A tryptophan on a helix of the target, a Treponema VapC family toxin from a type II toxin-antitoxin system, marks a site where hydrophobic side chains lie among charged ones. The binder is a nanobody, numbered sequentially along its chain. All structures and binding effects here are model predictions, and experiments might show otherwise.

Target: MNVLVDTNVIIDWLLVRPKNGKNAEKTMRYLMAKNAEGYVSSHSLTDLYFCIRKEFSKSERQKLLQFILSKFNVITEEKSDFETVLNEDDLDDLEDGLQMQCAKKANLDYIITENTKDFSTSFVQVLSTSDFLALIGE

Starting nanobody: QVQLAESGGGLVQPGGSLRLSCSASGGNIIIRPMGWYRQAPGKQRELVASIYRGSSGTTNYADSVKGRFTISRDNVEKRVYLEMNNLKPEDTAVYYCNAFLLVDDYWGQGTQVTVSS

This is the structural model for those sequences.
Amino acid sequence: MNVLVDTNVIIDWLLVRPKNGKNAEKTMRYLMAKNAEGYVSSHSLTDLYFCIRKEFSKSERQKLLQFILSKFNVITEEKSDFETVLNEDDLDDLEDGLQMQCAKKANLDYIITENTKDFSTSFVQVLSTSDFLALIGE
Amino acid sequence: QVQLAESGGGLVQPGGSLRLSCSASGGNIIIRPMGWYRQAPGKQRELVASIYRGSSGTTNYADSVKGRFTISRDNVEKRVYLEMNNLKPEDTAVYYCNAFLLVDDYWGQGTQVTVSS
């Protein structure tokens, strides 16, 4: 089973945010234990680095990215991916579009995100962390 | 190797105060949530207080300690503190520091707190 993890799930895990932090923790632990193959897009890494800048020092953020690279596969965006996403008539958010395109081109099984509404046009099936945990019997 | 070390426990009279401290060591470590648990003889280990890394430093307390105990943390020094005021005999327990890192959580060896006349 191959799944793309949206940046917000990683942030929920790192900060243990009140709404979704517990499920993000379980999801991330399951993937880090290699019970399934976890993927992140390359732009998610730069996004993560920026988004956690108030909570983590530069040194800590560098170590976090190195750790994620050691546990997760990376899908690189290419020129053709941007062209595909930018030609969508209904493009609302470029970053979400790139996540969906990366999951599609890599033939992934699921995208894991709490923003399921924003991924409503995804070809690849979208699961919340709670849906994913139910799927794997957690 | 990651190690957590508690200090500040001891014997105190009812109504007294103690300040527990926990330091994390083990090189360049990243600590997510930190917290305090306690275990009295013959009882299960229970959450006392936890503190998260988020921008507000969100805290959580057991009902039995709300208003009497205060948790705080120092992310630079990798420390967590528990200020315990108006201590009661039922607060008597071994207090354990807990920290969640990236892969696993870690526990200290515990510090004894005894509240008695």
């Amino acid at each position: 089973m191959n799944v793309l993890v949206d940046t917000n799930v990683i942030i929920d895990w790192l900060l243990v945010r009140p709404k979704n932090g517990k499920n993000a923790e379980k999801t991330m632990r399951y993937l880090m234990a290699k019970n399934a193959e976890g993927y992140v897009s390359s732009h998610s890494l730069t996004d993560l680095y920026f988004c956690i800048r108030k909570e983590f020092s530069k040194s800590e953020r560098q170590k976090l990215l190195q750790f994620i690279l050691s546990k997760f596969n990376v899908i690189t965006e290419e020129k053709s991916d941007f062209e595909t996403v930018l030609n969508e008539d209904d493009l609302d958010d470029l970053e979400d579009g790139l996540q969906m395109q990366c999951a599609k081109k890599a033939n992934l099984d699921y995208i894991i995100t709490e923003n399921t509404k924003d991924f409503s046009t995804s070809f690849v099936q979208v699961l919340s962390t709670s849906d994913f945990l139910a799927l794997i019997g957690e | 190797q990651v190690q957590l070390a508690e200090s500040g426990g001891g014997l105190v009279q009812p109504g007294g105060s103690l300040r527990l401290s926990c330091s994390a060591s083990g090189g360049n470590i990243i600590i997510r949530p930190m917290g305090w648990y306690r275990q009295a003889p013959g009882k299960q280990r229970e959450l006392v207080a936890s503190i998260y890394r988020g921008s507000s430093g969100t805290t959580n307390y057991a009902d039995s300690v709300k208003g009497r105990f205060t948790i705080s943390r120092d992310n630079v020094e990798k420390r967590v503190y528990l200020e315990m005021n108006n201590l009661k005999p039922e607060d008597t327990a071994v207090y354990y520091c807990n920290a969640f890192l990236l892969v696993d959580d870690y526990w200290g060896q515990g510090t004894q707190v005894t509240v008695s006349s």

That tryptophan, Trp13, initially meets the binder's Arg32 in CDR1 and Leu102 in CDR3. The binder's Ile30 and Arg53 lie against target Phe56 and Glu60.

## Design 1

Carrying Y52H+S55I, the nanobody is predicted to be a weaker binder than the starting design, which remains the current lead. In CDR2, Tyr52 grazes target Leu15 and Val16, and Ser55 grazes Glu55. The mutant cannot be placed reliably, and such light contacts do not explain why.

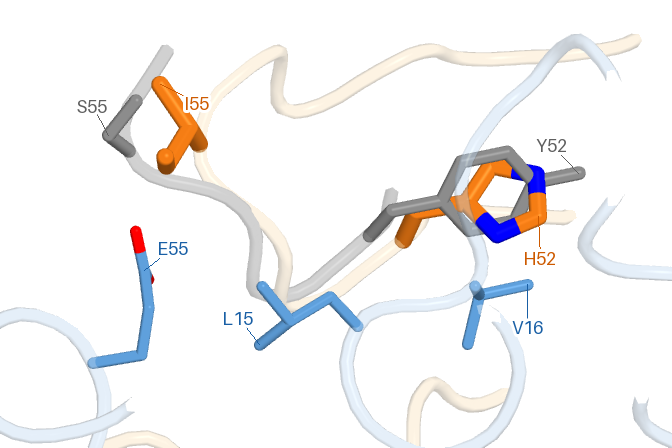
Y52H+S55I near target Leu15, Val16 and Glu55, with old side chains gray, new ones orange and target residues blue. These views use one predicted model apiece and draw its polar contacts as dashes; some don't hold up in repeat predictions, and the text doesn't count them.

## Design 2

F100W is predicted to favor binding and joins the lead. In CDR3, Phe100 brushes target Arg29, while the larger tryptophan also reaches Glu25. Both touches are faint and hardly account for the gain.

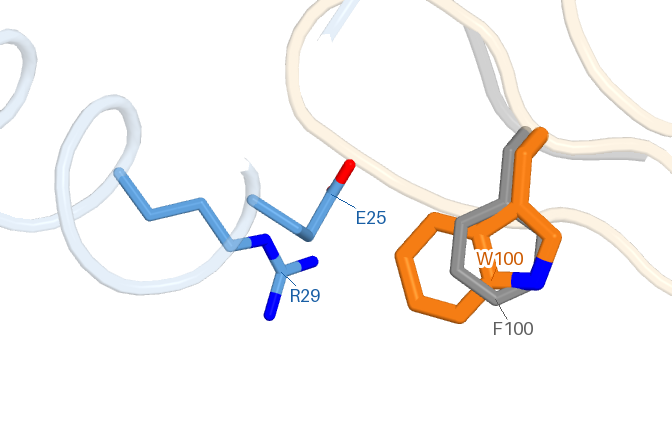
F100W beside target Glu25 and Arg29.

## Design 3

The binder bearing L102I is expected to underperform the current lead. Leu102 nestles against target Trp13, Leu64 and Phe67, but with isoleucine no dependable binding position emerges. The two are isomers, branching at different carbons, so this hydrophobic patch seems sensitive to shape.

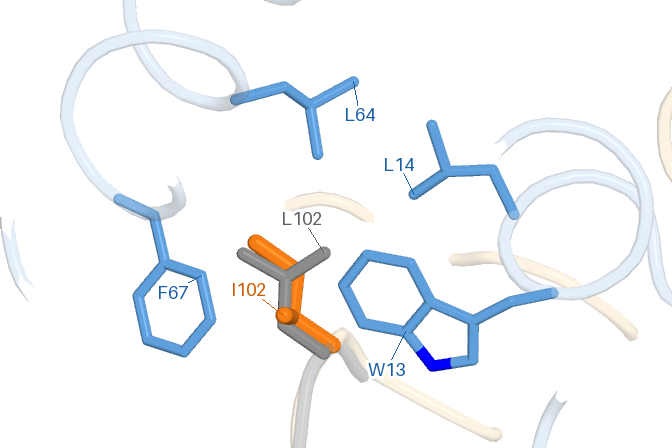
L102I among target Trp13, Leu14, Leu64 and Phe67.

## Design 4

With L102V+V103M, modelled binding is far weaker than in the current lead. Val103 rests on target Phe67 and hydrogen-bonds through its backbone to Arg29, while the mutant's placement is uncertain. Valine at 102 is shorter than leucine and branches like isoleucine, a plausible problem, though the methionine may contribute.

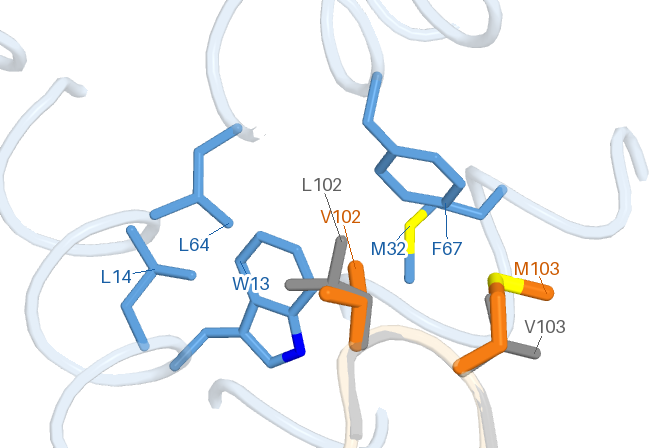
L102V+V103M with target Trp13, Leu14, Met32, Leu64 and Phe67.

## Design 5

P33A+Y52R is computed to be favorable, and both mutations are kept. Pro33 and Tyr52 each lean on target Val16. Ala33 loosens that contact, but Arg52 keeps it, reaches target Arg17 and hydrogen-bonds to the Leu15 backbone. The binder's Arg53 also settles against target Glu55. Arginine's long reach and hydrogen-bond donors may suit this loop, although neither mutation is tested alone.

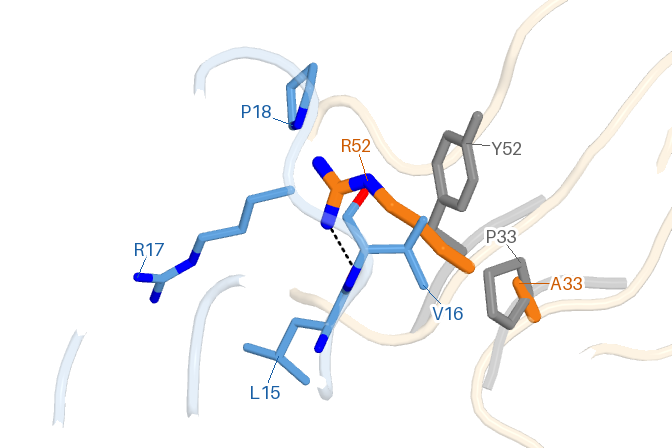
P33A+Y52R along target Leu15, Val16, Arg17 and Pro18.

## Design 6

The binder bearing R52P+R53Y falls behind the current lead in the predictions. Pro52 cannot donate the hydrogen bond to target Leu15 and only skims the loop. Tyr53 stays against target Phe56 but gives up arginine's salt bridge to Glu60 and hydrogen bond to the Glu55 backbone. Either residue's losses could matter.

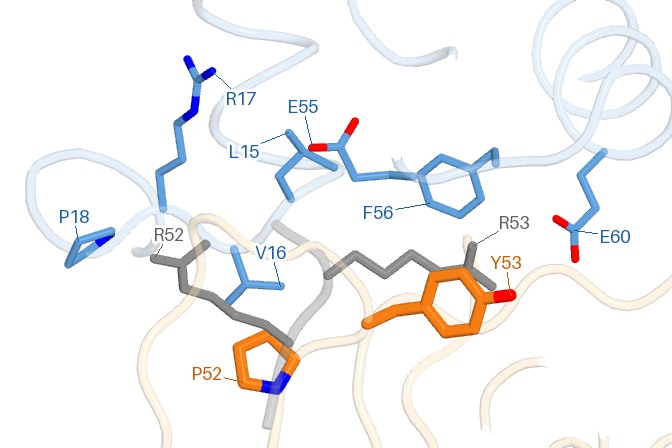
R52P+R53Y near target Leu15 through Pro18, Glu55, Phe56 and Glu60.

## Design 7

Carrying R53G, the nanobody is expected to be a much weaker binder than the current lead. Glycine abandons target Glu55, Phe56 and Glu60, and the binder's Arg52 shifts its packing from target Val16 to Leu15. This single mutation suggests that Arg53 is an anchor, combining packing with a complementary charge.

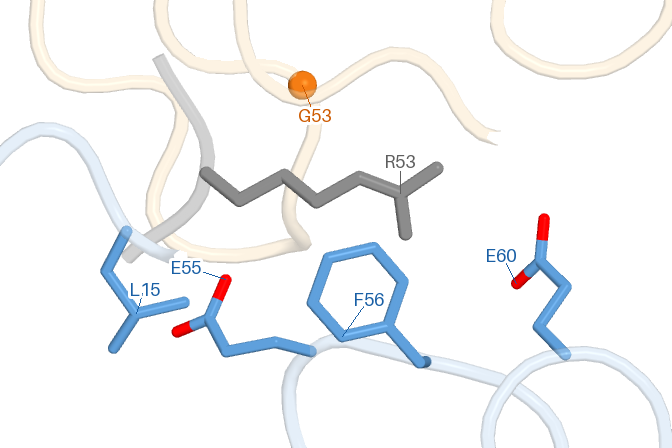
R53G with target Leu15, Glu55, Phe56 and Glu60.

## Design 8

T58N+W100L is predicted to help binding, and the pair enters the lead. Position 58 in CDR2 makes no lasting contact with either side chain. Trp100 here just brushes target Glu25, whereas leucine lightly touches Val16, Glu25 and Arg29. The contacts do not explain the gain or show which mutation supplies it.

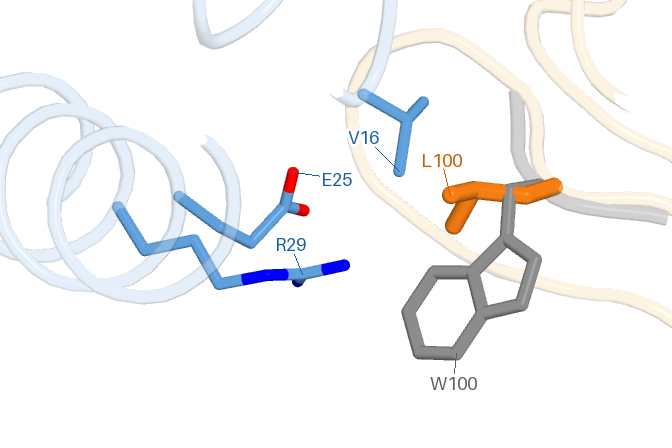
W100L near target Val16, Glu25 and Arg29.

## Design 9

The binder bearing G57D+L102F is expected to do worse than the current lead. Position 57 stays clear of the target. Phe102 keeps leucine's partners and adds target Leu14, but the binder's Ile30 loses target Leu64. The ring may crowd the patch, or aspartate may constrain CDR2 more than glycine does.

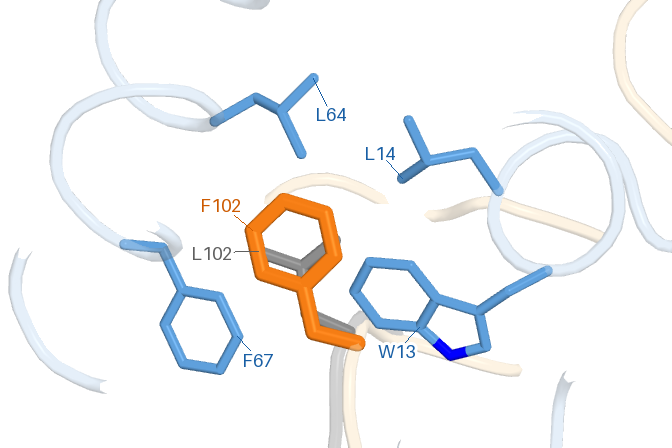
L102F against target Trp13, Leu14, Leu64 and Phe67.

## Design 10

With A33V+R53Y, the nanobody is predicted to be a weaker binder than the current lead. Val33 sits more firmly on target Val16 than alanine does. Tyr53 retains the Glu55 and Phe56 contacts but cannot form a salt bridge with Glu60, which pairs with the binder's Lys78 instead. Binder Asn28 loses its hydrogen bond to target Lys63, and Arg52 moves its own from Leu15 to Val16. The rearrangement may cost more than the added packing returns.

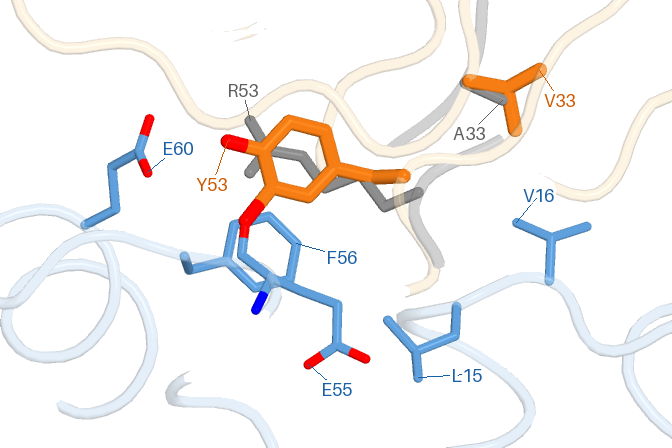
A33V+R53Y near target Leu15, Val16, Glu55, Phe56 and Glu60.

## Design 11

G54S+L100N is computed to be unfavorable against the current lead. Ser54 grazes target Glu55 just as glycine does, while polar Asn100 loses leucine's light contacts. Binder Arg32 gains contact with target Val16, and Asp105 pairs with target Arg29 but approaches the like-charged Glu25. Position 100 may prefer a hydrophobic residue, though the serine's effect cannot be separated.

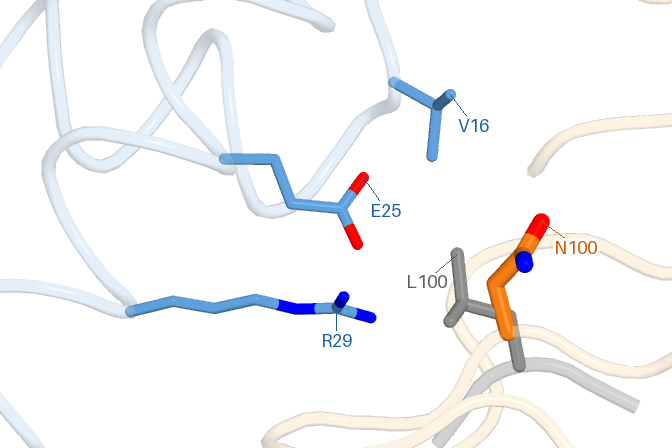
L100N beside target Val16, Glu25 and Arg29.

## Design 12

The binder bearing V103I is predicted to perform like the current lead, which keeps valine. Both residues touch target Phe67 and bond to Arg29 through the backbone. The extra carbon seems to fit without adding anything useful.

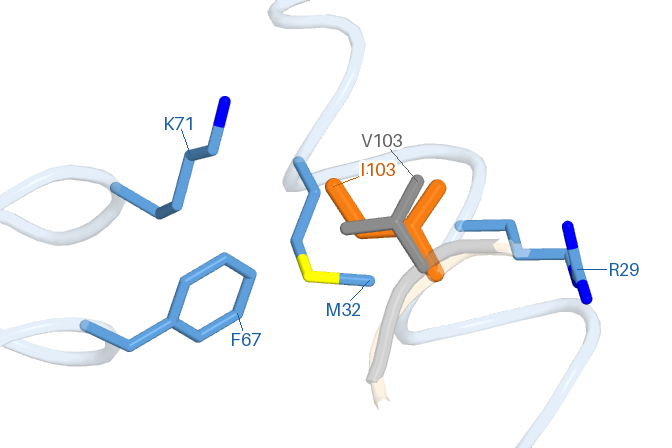
V103I near target Arg29, Met32, Phe67 and Lys71.

## Design 13

Carrying I30D, the nanobody is modelled as a far weaker binder than the current lead. Ile30 fits among target Phe56, Glu60, Lys63 and Leu64, and aspartate holds none of them. Binder Asn28 also lets go of Lys63, although Leu100 moves onto target Val16. A negative charge is likely unwelcome among hydrophobic groups and beside Glu60.

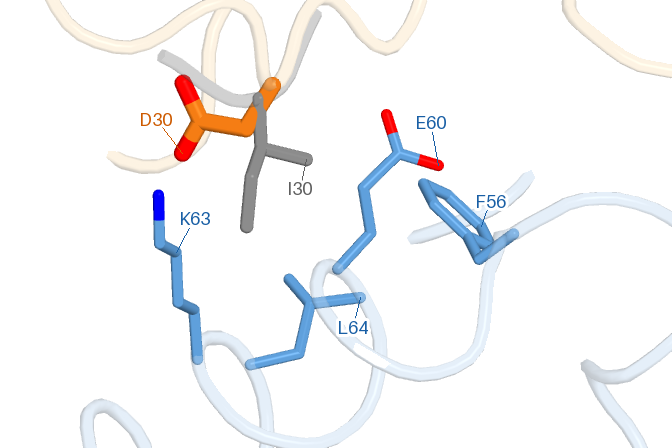
I30D with target Phe56, Glu60, Lys63 and Leu64.

## Design 14

R32Y+L102V is expected to be strongly unfavorable, so the current lead stands. Arg32 lies along target Trp13 and Leu14, hydrogen-bonds to the Trp13 backbone and forms a salt bridge with Glu25, despite the nearby positive Arg29. The mutant has no reliable placement. Both residues contacting Trp13 change, so either could be responsible.

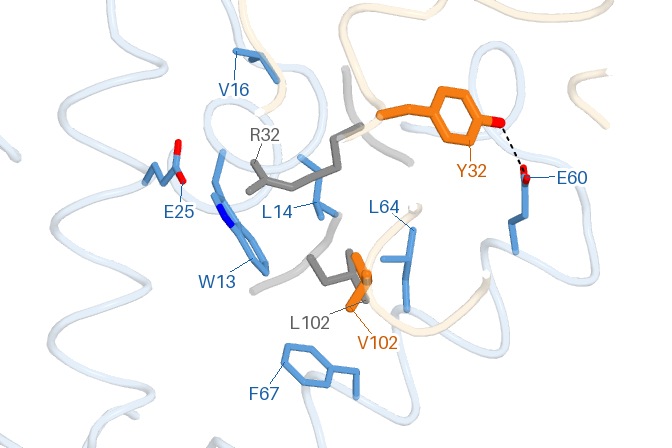
R32Y+L102V near target Trp13, Leu14, Val16, Glu25, Glu60, Leu64 and Phe67.

## Design 15

The binder bearing I30L+R32N falls far short of the current lead in predicted binding. Where it sits becomes uncertain. Leucine reshapes the side chain facing target Phe56 and Leu64, and asparagine lacks the length and charge that arginine offers Glu25. Their separate effects are unknown.

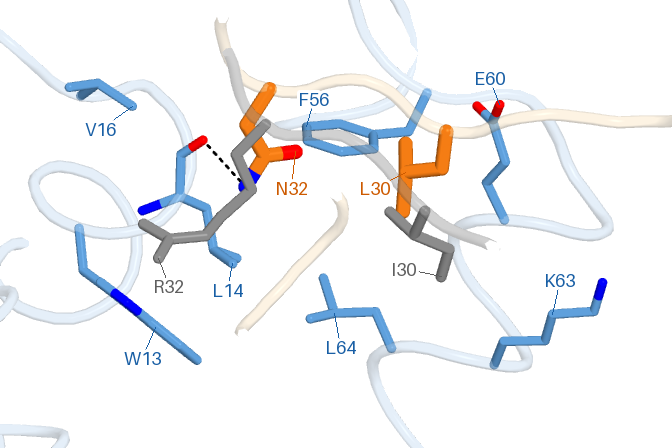
I30L+R32N near target Trp13, Leu14, Val16, Phe56, Glu60, Lys63 and Leu64.

## Design 16

With R53W+L102Q, computed binding is much weaker than in the current lead. Trp53 loses arginine's hold on the target, and polar Gln102 keeps Phe67 but leaves Trp13 and Leu64. Binder Ile30 also slips off target Phe56. New contacts, including a salt bridge from binder Asp104 to target Arg29, apparently cannot compensate.

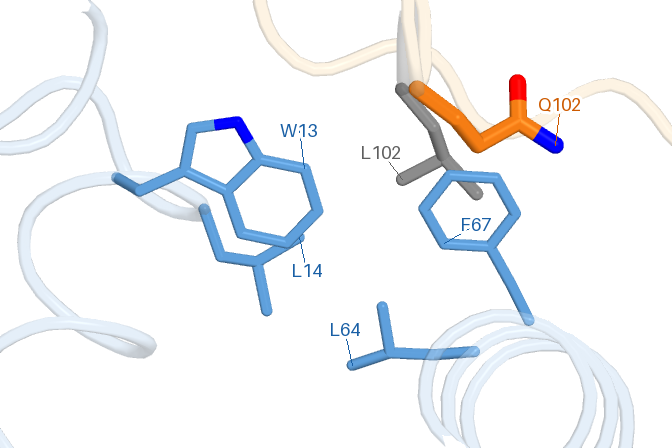
L102Q beside target Trp13, Leu14, Leu64 and Phe67.

## What the target wants

The best overall is design 8, carrying P33A+Y52R+T58N+F100L relative to the start. Its predicted binding is far better than the starting nanobody's, with moderate confidence in the interface.

Final nanobody: QVQLAESGGGLVQPGGSLRLSCSASGGNIIIRAMGWYRQAPGKQRELVASIRRGSSGNTNYADSVKGRFTISRDNVEKRVYLEMNNLKPEDTAVYYCNALLLVDDYWGQGTQVTVSS

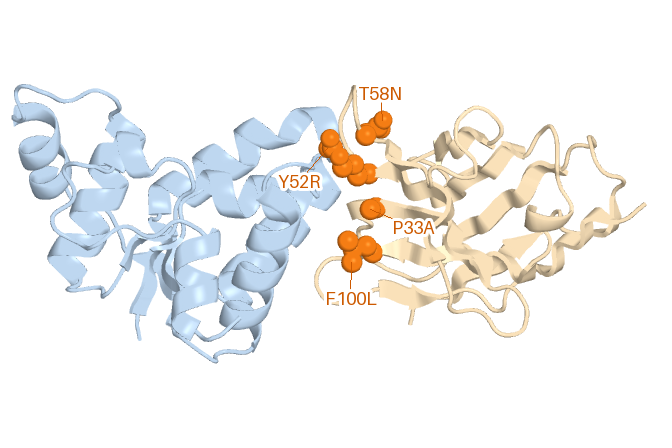
The final complex, with the target pale blue, the binder pale orange and side chains that differ from the start as orange spheres.

The predictions favor closely fitted hydrophobic residues: leucine at binder position 102 against target Trp13, Leu64 and Phe67, and isoleucine at 30 against Phe56 and Leu64, with neighboring Asn28 bonding to Lys63. Valine or isoleucine serves at 103.

Around these, they favor arginine at binder position 53 for target Glu55, Phe56 and Glu60. Arginines at 32, for Trp13 and Glu25, and at 52, for the Leu15 backbone, also look useful, though that evidence comes from paired mutations. Position 100 seems to suit a hydrophobic side chain.

The predictions argue against a negative charge at 30, a reshaped or polar side chain at 102, and trading Arg53 for glycine or an aromatic ring.